Recognition of a KTSC domain-containing protein by a helical minibinder

An acidic protein surface poses a problem of solvation. Its carboxylates and exposed backbone groups are well served by water, so a binder must replace the hydrogen bonds it displaces while also fitting the nonpolar patches between them. The site studied here, on a KTSC domain-containing protein from Hyphomicrobiales, was of this kind, with aspartates and glutamates lying among leucine, alanine and tyrosine side chains.

The target sequence, possibly one domain of the full protein: MSARAAIVGVALVAASGSLSAETVDVKYRGPVDLVKFECTGELDSSVVKRVCYNAEHSYMLIRLKQTWYHYCEIDQGTVDALLAAESKGRFYNSNIKDSGTGGKFGCRDKPVPEF

The starting minibinder, 75 residues long: QPERRSAEEIARELRRVPGRSTLEFFIFLQRLPRRLGMSPEEVERLVRENAGRLSRRHERVLRSVLRQFRRRRRQ

Predicted structure:
């Protein structure tokens, strides 16, 4: 009700909030629509900037600096641990990245969801 | 209409947090300031008053998100 709110704050940008579909270009896969994912906003990390996860397919997208990568057959617990980690970059390097896990979550030899 | 929730709806959502994954909780927290214009202190108070005892992982996530909010405020 208050007219004070959004109206007087003409400098504010939140005029009308509509959600738009968001597509990101994933390395070695191409464009992926994020509608099927639960995504964070920007993370407080120098390397791990955003995480999107589809729990039904155990499929994660992760933006490392400016590049999106994908990971397959990755469990919810690992994604949760990444988000709770004190250093997300160190956690990623040791527990998710192919070189740190021997390719445990790599998509090369795993089905990639078709959405 | 912008997508937003009243403070009472948010308090209700917070009472359901113990059953939510760490990812879901993280995303929920990150969206609060944009939807309600809340300060980090207001977010922490709302969570502490409504979500009950947090798990260790949820506690770490709350602290991480609040740290992020405080840094943005200092820019």
């Amino acid at each position: 009700m208050s007219a004070r709110a959004a109206i007087v704050g003409v400098a504010l940008v939140a005029a009308s909030g509509s959600l738009s579909a968001e597509t990101v270009d994933v390395k070695y896969r191409g464009p992926v629509d994020l509608v099927k994912f639960e995504c964070t906003g920007e993370l407080d990390s120098s390397v791990v900037k955003r995480v999107c996860y589809n729990a039904e397919h155990s499929y994660m997208l992760i933006r490392l600096k400016q590049t999106w990568y994908h990971y397959c057959e990755i469990d919810q617990g690992t994604v949760d641990a990444l988000l709770a980690a004190e250093s997300k970059g160190r956690f990623y390097n040791s527990n998710i990245k192919d070189s740190g896990t021997g390719g445990k979550f790599g998509c090369r030899d795993k089905p990639v969801p078709e959405f | 209409q912008p997508e937003r929730r009243s403070a009472e709806e948010i308090a209700r959502e917070l009472r359901r947090v113990p059953g939510r994954s760490t990812l879901e909780f993280f995303i929920f927290l990150q969206r609060l300031p944009r939807r309600l214009g809340m300060s980090p202190e207001e977010v922490e108070r709302l969570v502490r008053e409504n979500a009950g005892r947090l798990s260790r992982r949820h506690e770490r996530v709350l602290r991480s998100v609040l740290r992020q909010f405080r840094r943005r405020r200092r820019q």

All structures were modelled, and the effects on binding were estimated from them without any experimental test.

The binder first engaged the site through its second and fourth helices. From helix 2, Leu23 lay against target Tyr53 and Leu83, Phe26 against target Leu43 and Leu83, and Ile27 and Gln30 along the target loop from Glu38 to Glu42. Helix 4 reached from target Ala81 and Ala84 to target Asp44. In each round, a script edited the best design so far, called the parent sequence. Every edit refers to a binder position.

Round 1. Arg67Pro replaced a helix 4 arginine that grazed target Asp44 and Glu86. Predicted binding was reduced, and the parent sequence was kept. The proline made no lasting contact and the binder shifted. Its Phe26 gained packing against target Thr40, but Gln68 lost a hydrogen bond to the target Glu42 backbone, and Arg71 lost its salt bridge to target Asp44. Proline lacks an amide hydrogen and probably distorted the helix that presented those polar side chains.

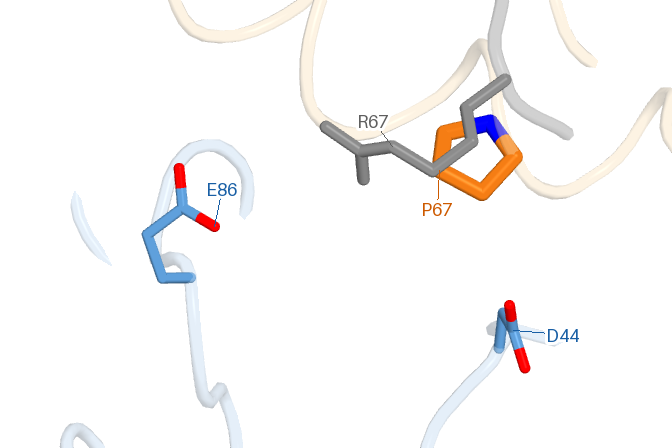
Arg67Pro near target Asp44 and Glu86, with the old side chain gray, the new one orange and target residues blue, as in all close-ups. Here and below, any dashes link polar atoms that lie close in one sampled model; the description keeps to bonds found in a majority of the models.

Round 2. Glu3Ile, Ser21Thr, Thr22Arg and Ile27Phe were made together. Glu3 had no stable contact, and the loop residue Ser21 brushed target Gln76 and Asp80. In helix 2, Thr22 rested on target Asp80, and Ile27 on target Glu38, Cys39 and Thr40. By the model, the variant was far less likely to bind, and it was discarded. No reliable binding arrangement emerged. Larger side chains at the packed positions 22 and 27 may have crowded the interface, though no edit was isolated.

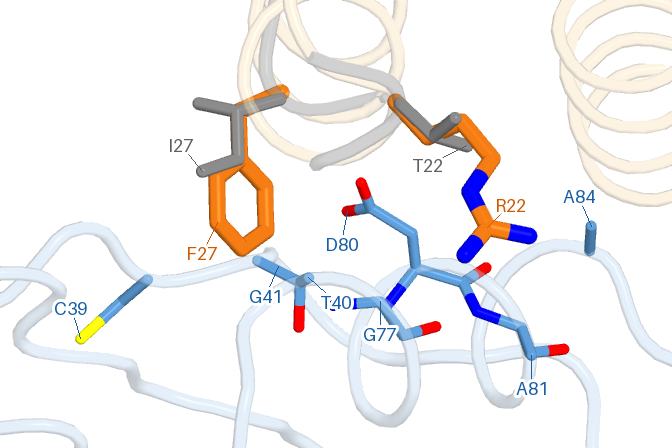
Ile27Phe and Thr22Arg, overlaid on the earlier pose, with target Cys39, Thr40, Gly41, Asp80 and Ala81.

Round 3. Gln1Asn and Phe69Ala altered the amino terminus and helix 4, at residues that had no persistent contact with the target. Predicted affinity increased, and both edits entered the parent sequence. Neither new residue engaged the target, so the contacts did not explain the gain.

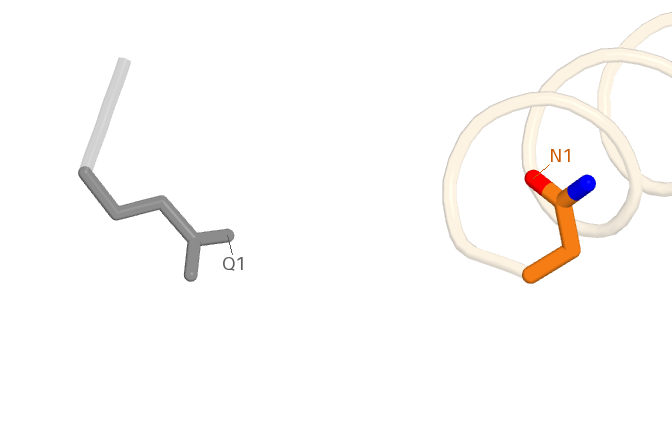
Gln1Asn, with the old binder overlaid on the new pose and no target residue near enough to draw.

Round 4. Ser21Leu, Thr22Arg, Arg60Leu and Arg67Lys were combined. Ser21 lay against target Gln76, while Thr22 met target Asp80 through both packing and a backbone hydrogen bond. On helix 4, Arg60 covered target Ala84 and Arg67 skimmed target Asp44. The modelled interface deteriorated severely, and the set was rejected. The binder could no longer be placed with confidence. Thr22Arg, shared with round 2, was a plausible cause, although the other edits could have contributed.

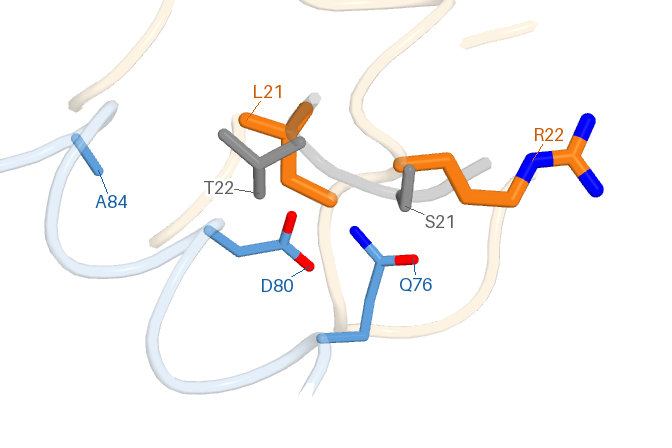
Thr22Arg and Ser21Leu beside target Gln76, Asp80 and Ala84.

Round 5. Ser64Ile replaced a small polar residue of helix 4 that only just reached target Lys88. The edit was predicted to boost binding and was carried forward. Ile64 settled against target Ala84, while binder Arg57 gained packing with target Asp80 and binder Arg67 formed a salt bridge with target Glu86. Alanine offers an exposed methyl group, and covering it with a larger hydrocarbon side chain probably seated the helix more firmly.

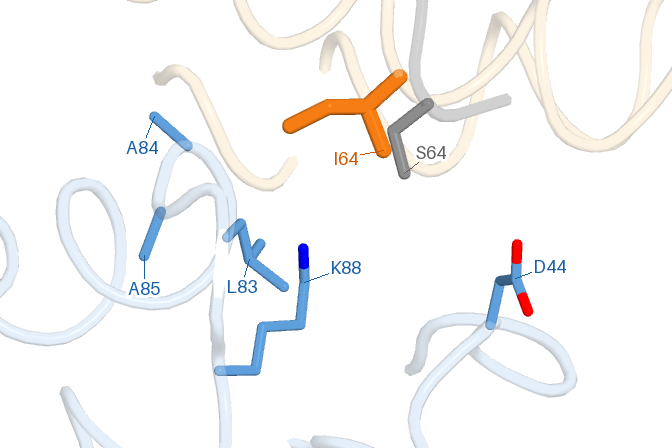
Ser64Ile among target Asp44, Leu83, Ala84, Ala85 and Lys88.

Round 6. Thr22Ala trimmed the residue at the start of helix 2, which pressed against target Asp80 and hydrogen-bonded to it through the backbone. The modelled interface improved, and the variant became the parent sequence. Ala22 preserved both interactions, and binder Arg63 gained a salt bridge to target Glu86. The threonine hydroxyl thus appeared dispensable. A smaller side chain may have given the carboxylate easier access to the free amide groups at the start of the helix.

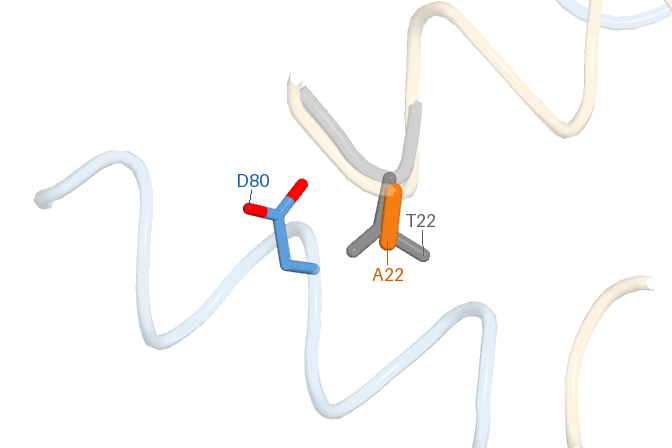
Thr22Ala next to target Asp80.

Round 7. Ala22Lys put a long, positively charged side chain where alanine had packed against target Asp80 and bonded to it through the backbone. Predicted affinity decreased sharply, so alanine stayed. The model found no dependable placement for the variant. Although lysine complements aspartate in charge, there was probably too little room for it. That reading also fitted the preference for alanine over threonine and the results of both Thr22Arg variants.

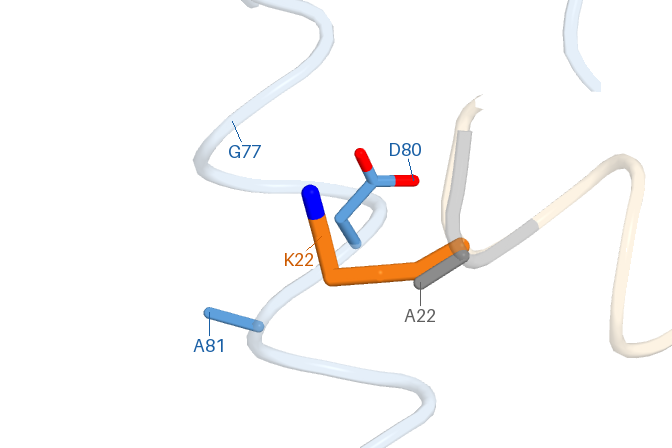
Ala22Lys, overlaid on the earlier pose, with target Gly77, Asp80 and Ala81.

Round 8. Val61Tyr enlarged a helix 4 residue that sat against target Ala84. Predicted binding was greatly reduced, and the edit was dropped. No well-defined complex remained. The target helix likely lay too close to admit a phenol ring in the space that valine had filled.

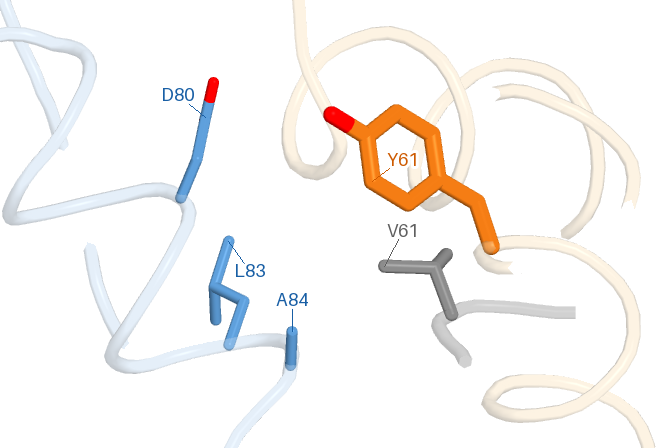
Val61Tyr near target Asp80, Leu83 and Ala84.

Round 9. Gln30Glu changed a helix 2 amide that lay on target Gly41 and hydrogen-bonded to the backbone of target Gly41 and Glu42. Predicted binding was essentially unchanged, and the parent sequence stood. Glu30 kept the bond to Gly41 and leaned on target Thr40. Binder Gln68 moved its hydrogen bond from the backbone of target Glu42 to that of Asp44, while binder Arg72 took up Glu42. This exchange of partners may have compensated for the missing amide donor.

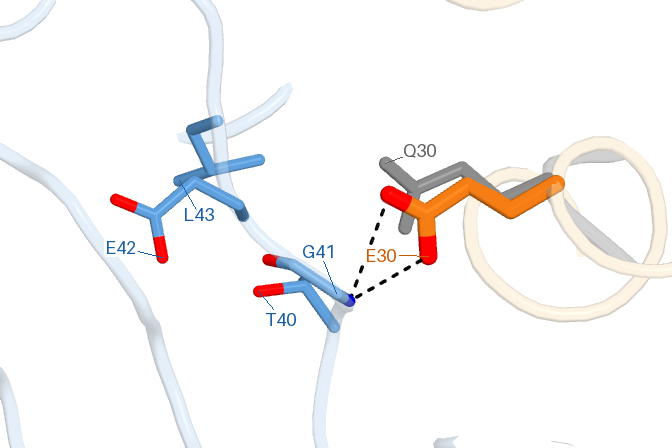
Gln30Glu beside target Thr40, Gly41, Glu42 and Leu43.

Round 10. Phe26Trp, Arg67Tyr, Gln68Met and Arg71Trp altered both contacting helices. Phe26 covered target Leu43 and Leu83, and Arg67 and Arg71 formed salt bridges with target Glu86 and Asp44, respectively. Gln68 bonded to the target Glu42 backbone and touched Asp44. The combination was predicted to diminish binding drastically and was not retained. The binder had no trustworthy position on the target. Loss of the carboxylates' partners, an oversized ring against the leucines, or both could have been responsible.

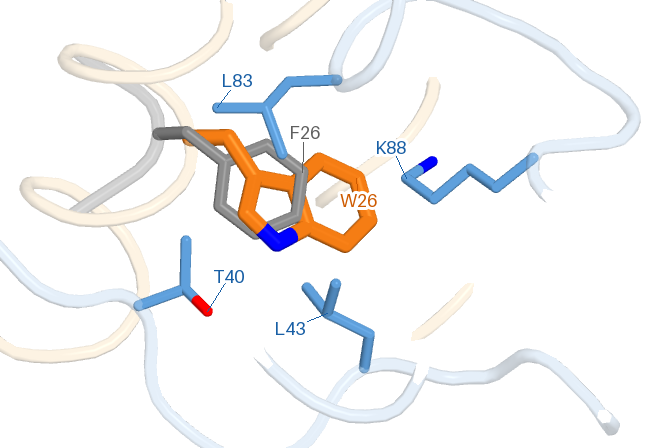
Phe26Trp, overlaid on the earlier pose, with target Thr40, Leu43, Leu83 and Lys88.

Round 11. Pro18Ala, Glu24Lys, Arg35Glu and Arg57Glu were introduced at once. Pro18 in helix 1 and Glu24 and Arg35 in helix 2 had no regular target partner, whereas Arg57 in helix 4 lay across target Asp80 and Ala81. The variant was more likely to bind, by the model, and all four edits were adopted. The binder shifted, Lys24 packed against target Glu38 in a salt bridge, and binder Arg71 added packing with target Asp44. Glu57 still touched target Asp80, bringing like charges together. The new ion pair plausibly outweighed that repulsion, but the contributions were not separated.

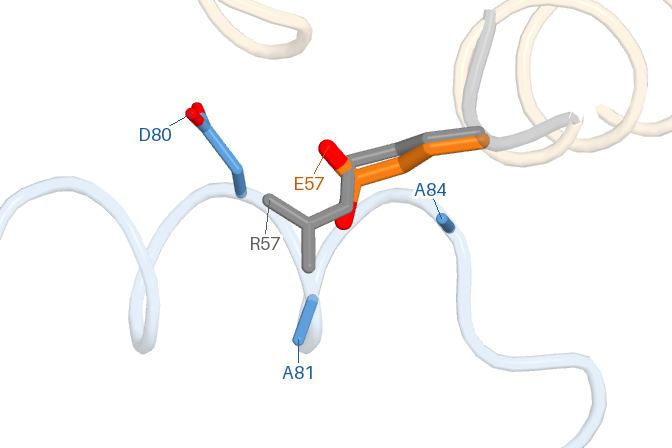
Arg57Glu, with the old binder overlaid on the new pose, near target Asp80, Ala81 and Ala84.

Round 12. Arg5Val, Leu23His, Ile27Arg and Gln68Asn came together. Arg5, in the amino-terminal loop, grazed target Gly9. Leu23 nestled against target Tyr53 and Leu83, with its backbone bonded to target Asp80. Ile27 covered target Glu38 to Thr40, and Gln68 engaged target Asp44 and the Glu42 backbone. Predicted affinity decreased steeply, leaving the parent sequence in place. No convincing complex was obtained. Polar groups at positions 23 and 27 were probably costly to bury, and the shorter Asn68 may have fallen short of its partner.

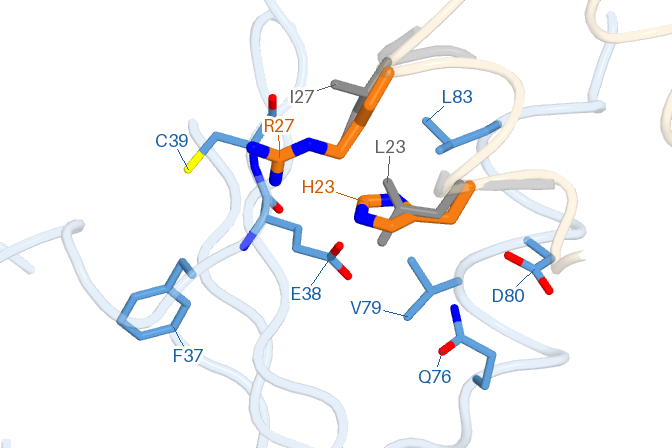
Leu23His and Ile27Arg, overlaid on the earlier pose, with target Phe37, Glu38, Cys39, Val79, Asp80 and Leu83.

Round 13. Ser6Thr added a methyl group to a loop residue without a settled target contact. By the model, the variant was about as likely to bind as the parent sequence, which was kept. Thr6 also stayed clear of the target. Binder Arg71 lost its packing against target Asp44, apparently at little cost.

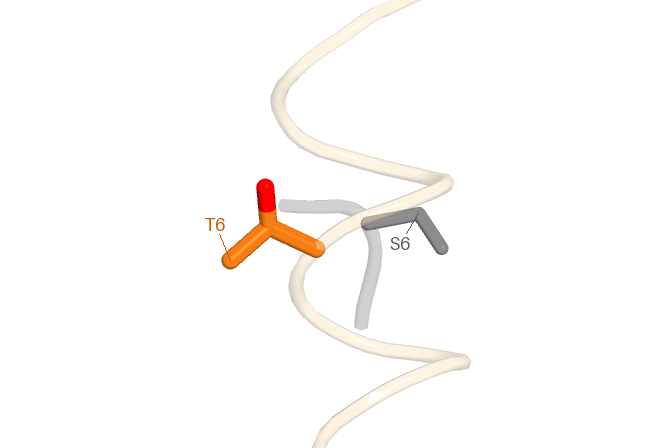
Ser6Thr, with no target residue close enough to be shown.

Round 14. Pro2Leu and Glu57Pro were paired. Pro2 shared a backbone-to-backbone hydrogen bond with target Leu12, and Glu57 rested against the similarly charged target Asp80. Predicted affinity held about level, and neither edit was kept. In a shifted pose, Leu2 had no lasting contact and Pro57 only brushed target Ala84. Relief of repulsion may have offset the lost contacts, or neither position may have mattered much.

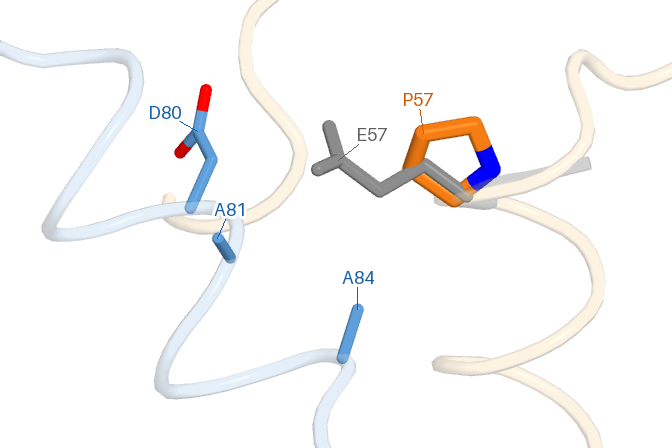
Glu57Pro near target Asp80, Ala81 and Ala84.

Round 15. Arg4Met and Arg60Ile removed a loop arginine with no stable target partner and a helix 4 arginine lying on target Ala84. The modelled interface was of much the same quality, so the parent sequence remained. Ile60 also covered Ala84, suggesting that this contact needed hydrocarbon more than charge. Binder Arg67 lost its salt bridge to target Glu86 without an evident net penalty.

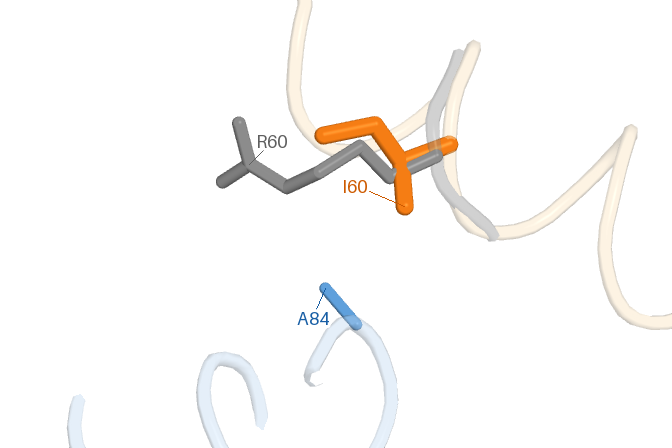
Arg60Ile against target Ala84.

Round 16. Gln30Glu was made again, now in the parent sequence from round 11, where the glutamine still touched target Gly41 and bonded to the backbone of Gly41 and Glu42. Predicted binding hardly changed, and glutamine was retained. The pose shifted, but Glu30 again met target Thr40 and the Gly41 backbone, and binder Gln68 again switched from target Glu42 to Asp44. The loop seemed to accept alternative hydrogen-bond patterns.

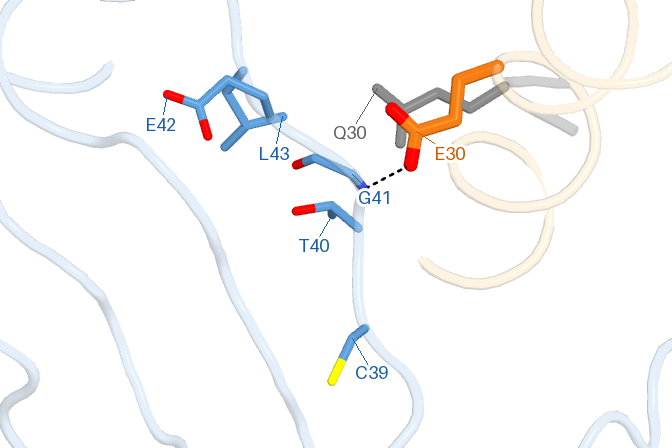
Gln30Glu along the target loop from Cys39 to Leu43.

Round 17. Arg5Met and Arg63Asn replaced a loop arginine in glancing contact with target Gly9 and a helix 4 arginine salt-bridged to target Glu86. The pair was predicted neither to boost nor to diminish binding appreciably, and was set aside. Neither new residue held a contact, and in the shifted complex binder Arg34 bonded to the target Glu42 backbone. That bond may have compensated, or the lost salt bridge may have been worth little in competition with water.

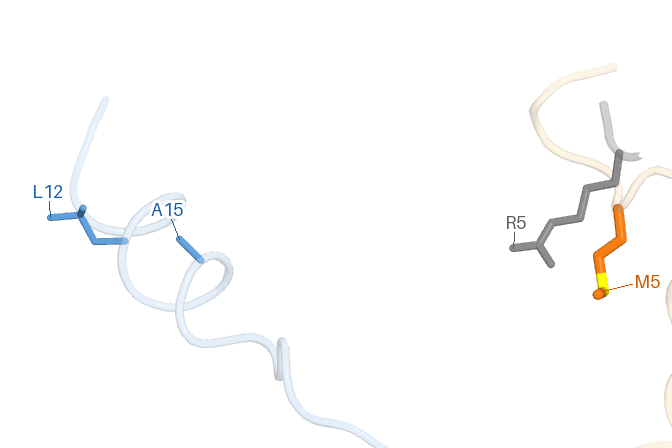
Arg5Met near target Leu12 and Ala15.

Round 18. Ser21Thr modified the loop residue just before helix 2, which lay against target Gln76. Predicted affinity stayed about the same, and the edit was not adopted. Thr21 maintained that contact despite a shift in pose. Its tolerance here suggested that the loss in round 2 had come from the accompanying edits, although the parent sequence differed.

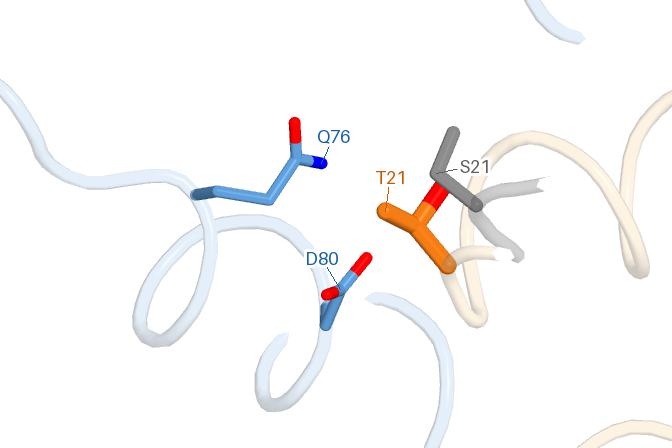
Ser21Thr beside target Gln76 and Asp80.

The best design overall was the one formed in round 11, carrying Gln1Asn, Pro18Ala, Thr22Ala, Glu24Lys, Arg35Glu, Arg57Glu, Ser64Ile and Phe69Ala. By the model, it was far more likely to bind than the starting design, and its interface was predicted with confidence.

Its sequence: NPERRSAEEIARELRRVAGRSALKFFIFLQRLPRELGMSPEEVERLVRENAGRLSREHERVLRIVLRQARRRRRQ

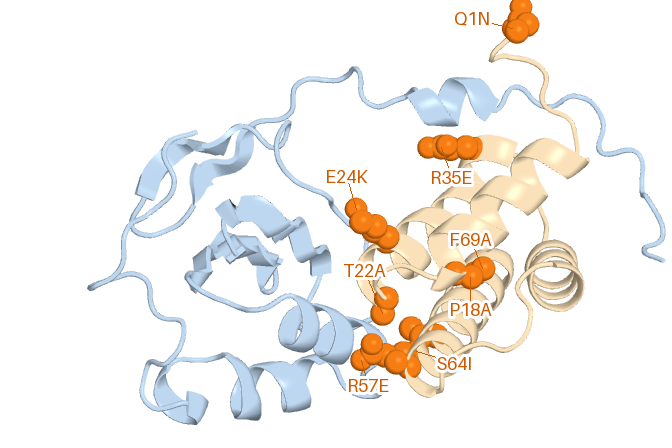
The whole final complex, with the target pale blue, the binder pale orange and side chains that differ from the start as orange spheres.

The predictions favored a closely fitted nonpolar center. On binder helix 2, this meant a small residue at position 22, with the backbone of Ala22 and Leu23 bonded to target Asp80. It also meant hydrophobic side chains at positions 23, 26 and 27, covering target Tyr53, Leu83, Leu43 and the Glu38 to Thr40 stretch, although these positions were only edited in combinations. On helix 4, a compact Val61 and an aliphatic Ile64 were favored over target Ala84, while position 60 accepted arginine or isoleucine.

Around that center, the predictions favored hydrogen-bonding side chains at binder positions 30 and 68 for the target's loop backbone, and cations facing its carboxylates: Lys24 for target Glu38, Arg71 for target Asp44, and Arg63 or Arg67 for target Glu86, where either bridge appeared individually expendable. They disfavored proline at position 67, long side chains at 22, a large ring at 61, and sets of edits that made the nonpolar center bulkier or more polar. Positive charge appeared to suit this acidic site only where there was room for the side chain that carried it.